A binder for this M67 family peptidase from Lachnospiraceae faces a problem of mixed chemistry. Nonpolar side chains, which favor being covered, lie among charged and polar groups, which need water or a partner.

Target sequence: MIYIRYKEYCAILDYCKSQLPIEACGLLGGKKEEGNCYVEKVYFLSNVEKSRNHFSMIPREQFQAAKDMRRDGHELLGNFHSHPCGKPWPSREDKRLACDTNLIYFIISLMERENPQLKAYTYDQKKNAICEEFKVIK

Starting minibinder, 64 residues: RASLINIILGVVYELSRAGEPITEEDIEKAKEKVEEFFDEQGVSEEERKELRKEIDEGLEEFLQ

The two are predicted to dock like this:
Amino acid sequence: MIYIRYKEYCAILDYCKSQLPIEACGLLGGKKEEGNCYVEKVYFLSNVEKSRNHFSMIPREQFQAAKDMRRDGHELLGNFHSHPCGKPWPSREDKRLACDTNLIYFIISLMERENPQLKAYTYDQKKNAICEEFKVIK
Amino acid sequence: RASLINIILGVVYELSRAGEPITEEDIEKAKEKVEEFFDEQGVSEEERKELRKEIDEGLEEFLQ
């Protein structure tokens, strides 16, 4: 099961809205315990493409986030990016660009600004998207 | 272009889950996954050279 704290969940949504009309992106750090993932820290990274439908995170920021995660006893659990005008579903490009890793990919749709939709995905070896359940916790 | 970022994510993932200390094996494994992704995505040699430089720089800082 994937767990994310309410504070972090709200912070992701607020950040994604603040970056409109460009795609927001970032990394998720935390812990794995007994088959569960606990998202405990969010890293908001720059989208160097400044695009509505593409995102690109600065490499140095990614390495810095990884170093910080290790300092906190965390590991990289996944990432997120927003779809300012699209559904909370992975695009063909999102699927093509997915790394063959056990990362969680969160997609936030802001197509309806008053009703943001957050979905979590993992990818199999053939890059098929698998929708994962997650819970927001205190 | 967009693929650049996702390639580095693979390296960051491997490093985030590596034990202490990070071994040369951990680094080589991460770099091998990057090269496989380059091949898969059809990344130009010109772009690979740029990416390898950024990865090497990031690793140098990370291991400090």
């Amino acid at each position: 099961m994937i767990y994310i704290r309410y504070k972090e969940y709200c912070a992701i949504l607020d950040y994604c809205k603040s970056q409109l009309p460009i795609e927001a992106c970032g990394l998720l750090g935390g812990k794995k315990e007994e088959g569960n993932c606990y998202v405990e820290k969010v890293y908001f990274l720059s989208n160097v493409e400044k695009s509505r439908n593409h995102f690109s995170m600065i490499p140095r920021e990614q390495f810095q986030a990884a170093k910080d995660m290790r300092r906190d006893g965390h590991e990289l659990l996944g990432n997120f990016h927003s779809h300012p005008c699209g559904k909370p579903w992975p695009s063909r490009e999102d699927k093509r660009l997915a790394c063959d890793t056990n990362l969680i990919y969160f997609i936030i749709s802001l197509m309806e600004r008053e009703n943001p939709q957050l979905k979590a995905y993992t990818y199999d070896q053939k890059k098929n998207a698998i929708c994962e359940e997650f819970k927001v916790i205190k | 272009r967009a693929s650049l970022i996702n390639i580095i994510l693979g390296v960051v993932y491997e490093l985030s889950r590596a034990g202490e200390p990070i071994t040369e094996e951990d680094i080589e494994k991460a770099k091998e996954k990057v090269e496989e992704f380059f091949d898969e995505q059809g990344v130009s040699e010109e772009e690979r050279k740029e990416l390898r430089k950024e990865i090497d720089e990031g690793l140098e800082e990370f291991l400090q």

All structures and effects described here come from computation, not experiment. Each design changes the binder and is compared with the reference, the best design so far.

Q: What do A2P, I5G, V12I and A18I do together?

A: They are predicted to be harmless, and the reference stays. In the first helix, G5 replaces packing on target M57 with backbone hydrogen bonds to M57 and Q62, while I12 trades target A66 for F63. P2 makes no lasting contact, and I18 keeps its backbone bond to target R70.

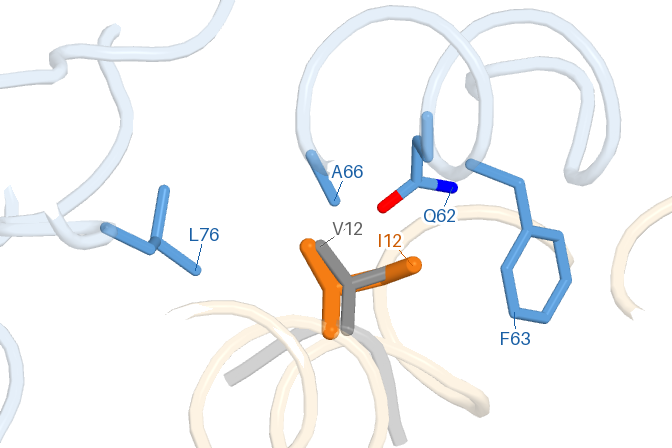
V12I beside target Q62, F63, A66 and L76, with the old side chain gray, the new one orange and the target blue. Here and below, any dashes link polar atoms that lie close in one sampled model; the text counts only contacts that most of the models share.

Q: How does L15K fare?

A: It is predicted to be severely damaging. Binder L15 packs against target F63 and bonds through its backbone to R70. The lysine variant cannot be placed reliably, so its contacts are uncertain, but a charge probably suits this aromatic neighbor poorly.

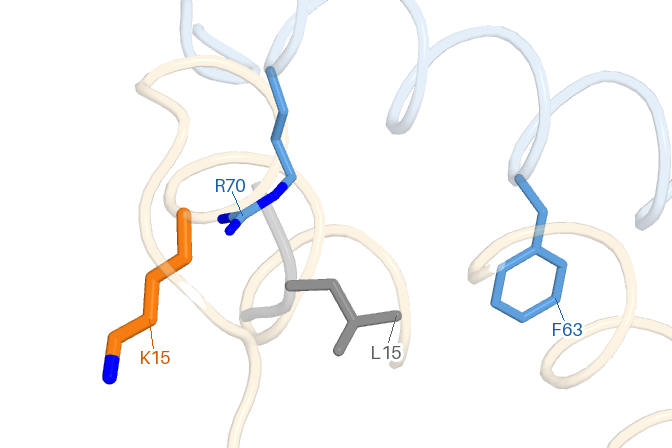
L15K laid onto the earlier pose, with target F63 and R70.

Q: What about V12I alone?

A: The modelled interface improves, and this design becomes the reference. Isoleucine keeps valine's contacts with target Q62, A66 and L76 and also reaches F63. Its extra carbon likely fills a little nonpolar space.

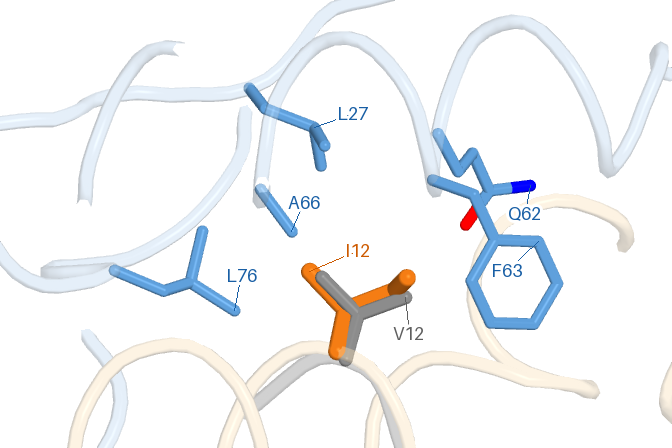
V12I with target L27, Q62, F63, A66 and L76.

Q: What follows from I22T?

A: The design is predicted to bind more weakly. This binder loop position goes from packing on target R70 to hydrogen bonding with it. An exposed bond, competing with water, may not repay the lost cover on arginine's hydrocarbon stem.

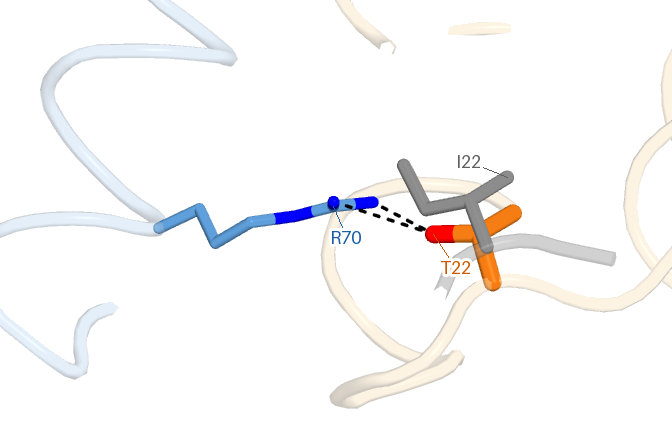
I22T beside target R70.

Q: How do L4F, I5G, Y13R and L51I combine?

A: They are predicted to be advantageous, and all enter the reference. R13 retains tyrosine's packing on target L76, N102 and L103 and adds a salt bridge to D100. F4 moves from target H54 and F55 to P59, G5 gives up packing for a backbone bond to target Q62, and position 51 leaves target F55. No single change can be credited.

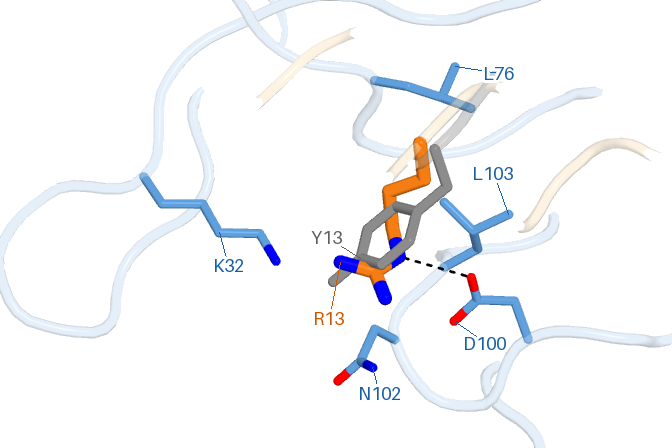
Y13R with target L76, D100, N102 and L103.

Q: What happens with S16W, F37W, E61W and F62D?

A: The modelled interface deteriorates sharply. W16 shifts to target M69 and R70, abandoning serine's bond to the L76 backbone. W37 only grazes target L97, and W61 loses the salt bridge to target R60. Binder D62 gives up phenylalanine's broad packing on target F63, A66, K67 and R70. Any of these losses could matter.

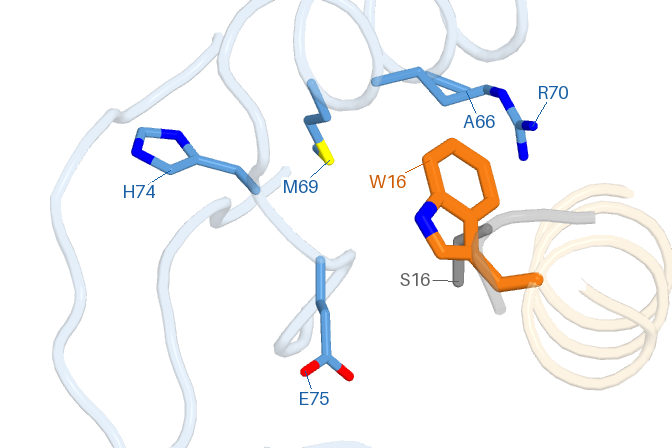
S16W, with the old binder laid onto the new pose, near target M69, R70 and E75.

Q: What is the effect of L9K?

A: It is predicted to be very harmful. Binder L9 rests on target L103, whereas lysine lies against N79 without a salt bridge. The likely cost is a partly buried, unpaired charge.

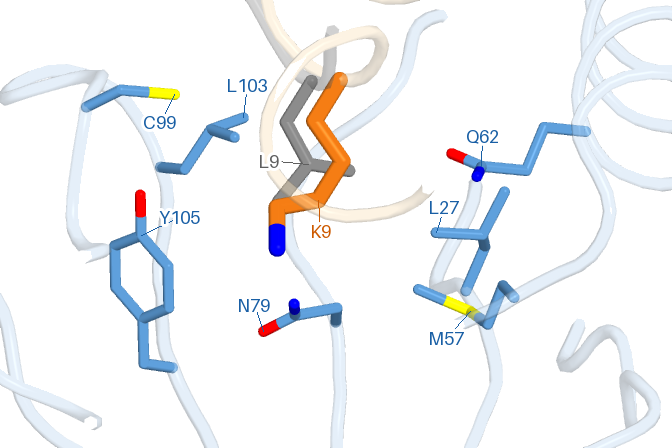
L9K among target L27, M57, N79 and L103.

Q: Where do G5S, I12V, I22M and F62Y lead?

A: This design is predicted to bind much more weakly. S5 contacts target M57 but loses the backbone bond to Q62. M22 scarcely reaches target R70, and binder Y62 no longer packs on it. V12 keeps the same partners but reverses a change that helped alone. Thinner cover on R70 may contribute.

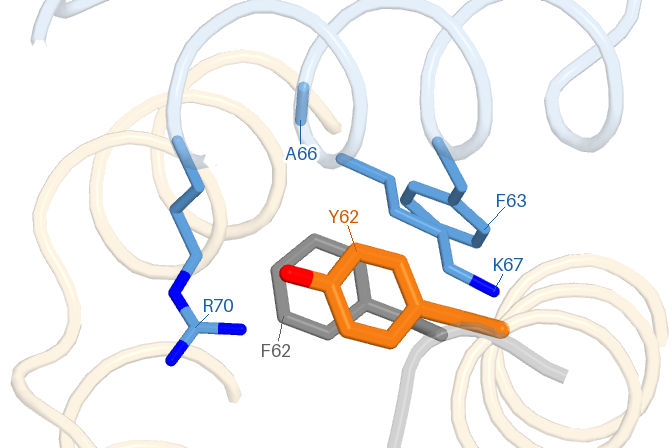
F62Y with target F63, A66, K67 and R70.

Q: What do I8S, G10H, E40L and E54D bring?

A: The set is predicted to be highly damaging. S8 hydrogen bonds to target Q62 but loses packing on F63, and L40 forfeits the salt bridge to target K127. H10 settles against target C99, while D54 stays on target P59. The individual costs cannot be separated.

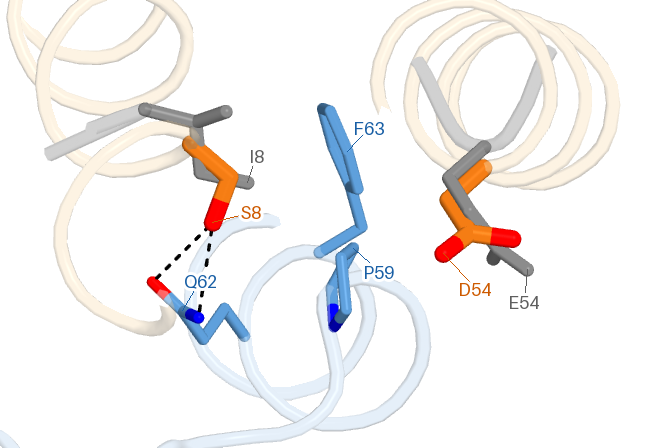
I8S and E54D near target P59, Q62 and F63.

Q: How does the binder respond to N6H, I8T, A18I and E60K?

A: The modelled interface deteriorates. H6 keeps asparagine's packing on target F55 and L97, and T8 bonds to target Q62 while still touching P59 and F63. I18 retains its backbone bond, and K60 has no stable partner. Elsewhere, binder L15 loses target F63 and binder E14 nears the like-charged target D100, which may explain the decline.

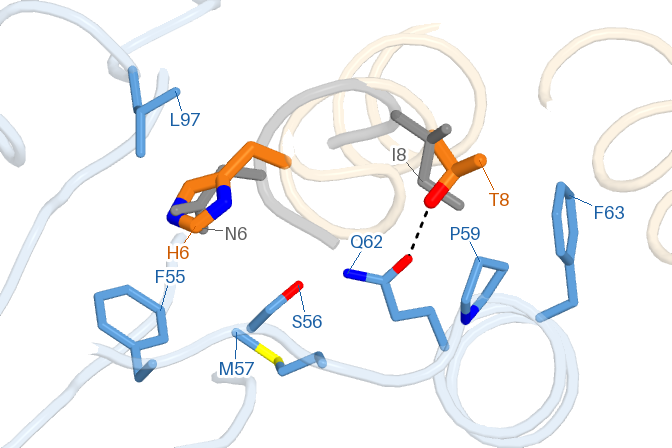
N6H and I8T with target F55, P59, Q62, F63 and L97.

Q: And N6H and I8T with S3P and Q41L?

A: This combination is predicted to be helpful and becomes the reference. P3 exchanges hydrogen bonds to target F55 and S56 for packing on L97. H6 now bonds to the target F55 backbone, and T8 bonds to target Q62 but leaves F63. In the second helix, L41 replaces hydrogen bonds to target R96 with packing across R96, L97 and C99. Covering that patch may help, and the worth of H6 and T8 seems to depend on context.

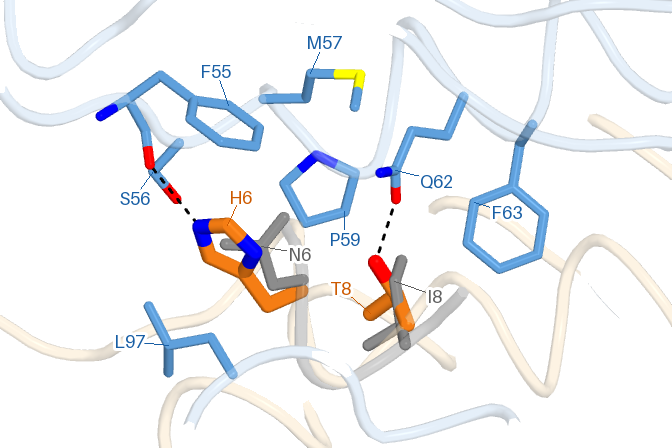
N6H and I8T beside target F55, S56, P59, Q62 and L97.

Q: What does G19R do?

A: It is predicted to be tolerated, leaving the reference in place. Glycine's backbone bond to target R70 gives way to a glancing contact, suggesting that this loop bond is dispensable.

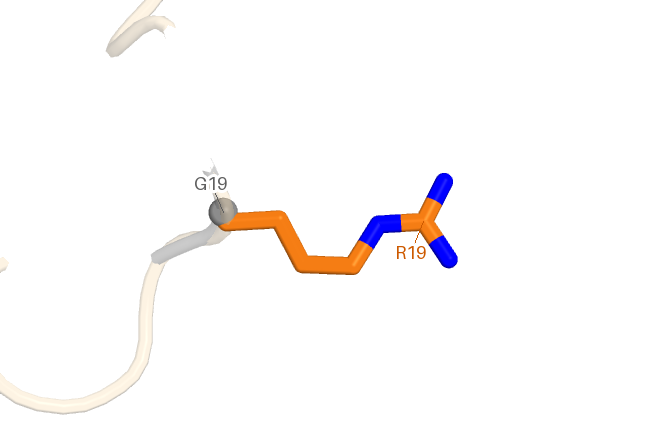
G19R, with no target residue near enough to draw.

Q: What comes of R1H, P3W, L9Y and R13L?

A: Much weaker binding is predicted. H1 has no lasting partner, W3 loses target L97, and L13 drops the salt bridge to target D100. Y9 gains contacts, including packing on target L27 and a hydrogen bond to N79. More contacts evidently do not ensure a better fit.

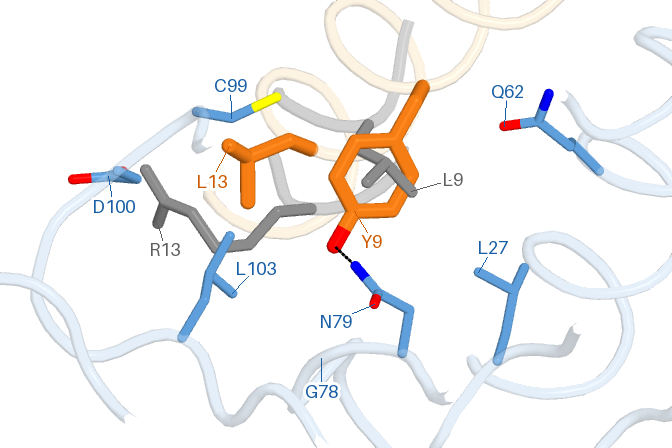
L9Y and R13L with target L27, N79, D100 and L103.

Q: How do G5N, H6F, L41D and E54F perform?

A: They are predicted to be strongly harmful. N5 bonds to the target backbone at F55 and M57 but loses Q62. F6 leaves target F55 and S56, packing on L97 and C99. D41 trades leucine's packing for a salt bridge to target R96, while F54 stays on target P59. Disturbing the fit along the target's F55 loop is one plausible cause.

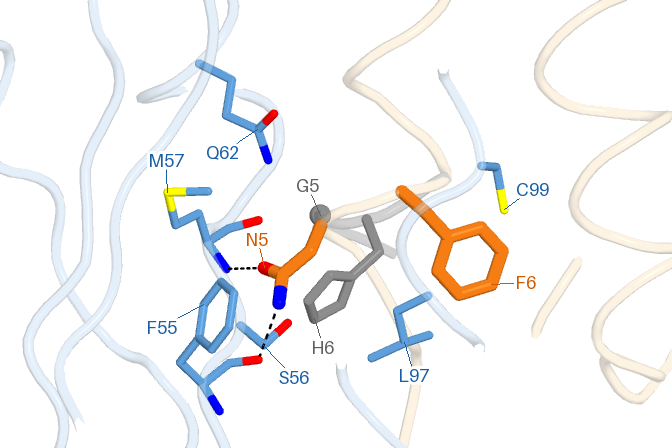
G5N and H6F near target F55, S56, M57 and L97.

Q: What about E60K alone?

A: It is predicted to be harmless, and the reference stands. Neither side chain holds a target contact from this third-helix position, which probably explains why reversing the charge matters little.

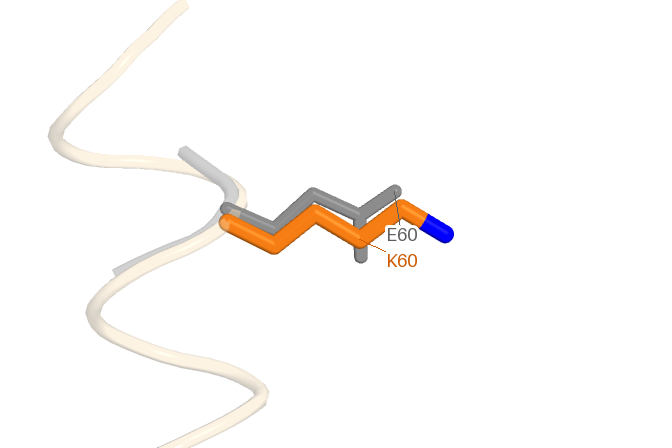
E60K, with no target residue within drawing range.

Q: What does I55V change?

A: The modelled interface is essentially unchanged, and the change is not kept. Both binder side chains merely brush target F63, so little is at stake.

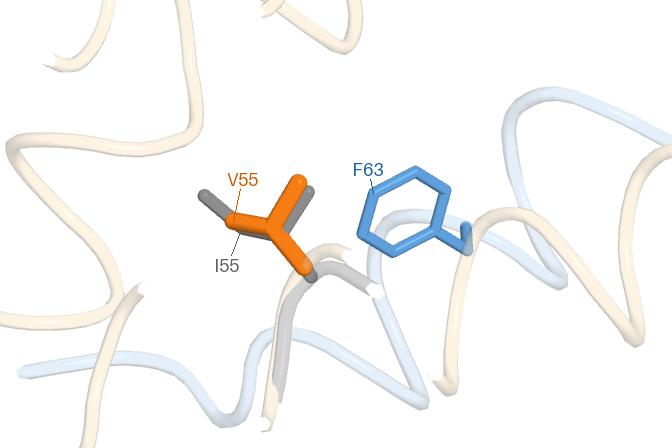
I55V near target F63.

The best design overall carries S3P, L4F, I5G, N6H, I8T, V12I, Y13R, Q41L and L51I. Its interface is confidently modelled and predicted to be far better than the starting one.

Final sequence: RAPFGHITLGVIRELSRAGEPITEEDIEKAKEKVEEFFDELGVSEEERKEIRKEIDEGLEEFLQ

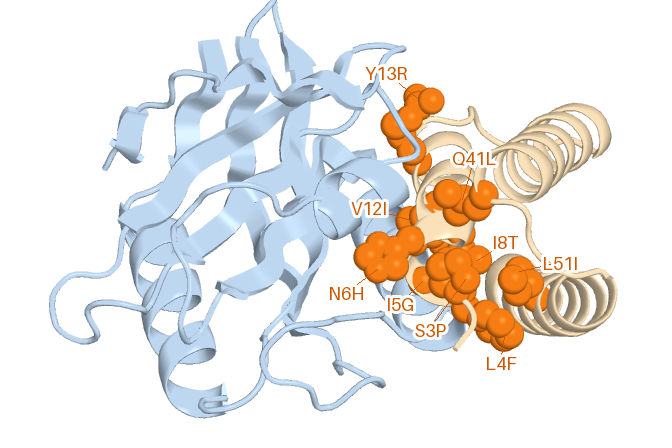
The final complex, with the target pale blue, the binder pale orange and changed side chains as orange spheres.

The predictions favor a first helix that lays aliphatic side chains on the target: L9 against target L103, I12 between target F63 and L76, and L15 on target F63. Binder I22 should likewise stay nonpolar against target R70. Single changes support these choices.

Evidence from grouped changes is less certain. It favors binder G5 and H6 along the target's F55 loop, P3 and L41 around target L97, and an aromatic binder F62 over the target helix bearing F63. Polar partners appear useful too: binder T8 with target Q62, S16 with the target L76 backbone, R13 with target D100, and E40 with target K127.

Binder positions 19, 55 and 60 tolerate the changes tried. The predictions argue against lysine at 9 or 15, against threonine at 22, and against assuming that extra bulk or another hydrogen bond makes a better interface.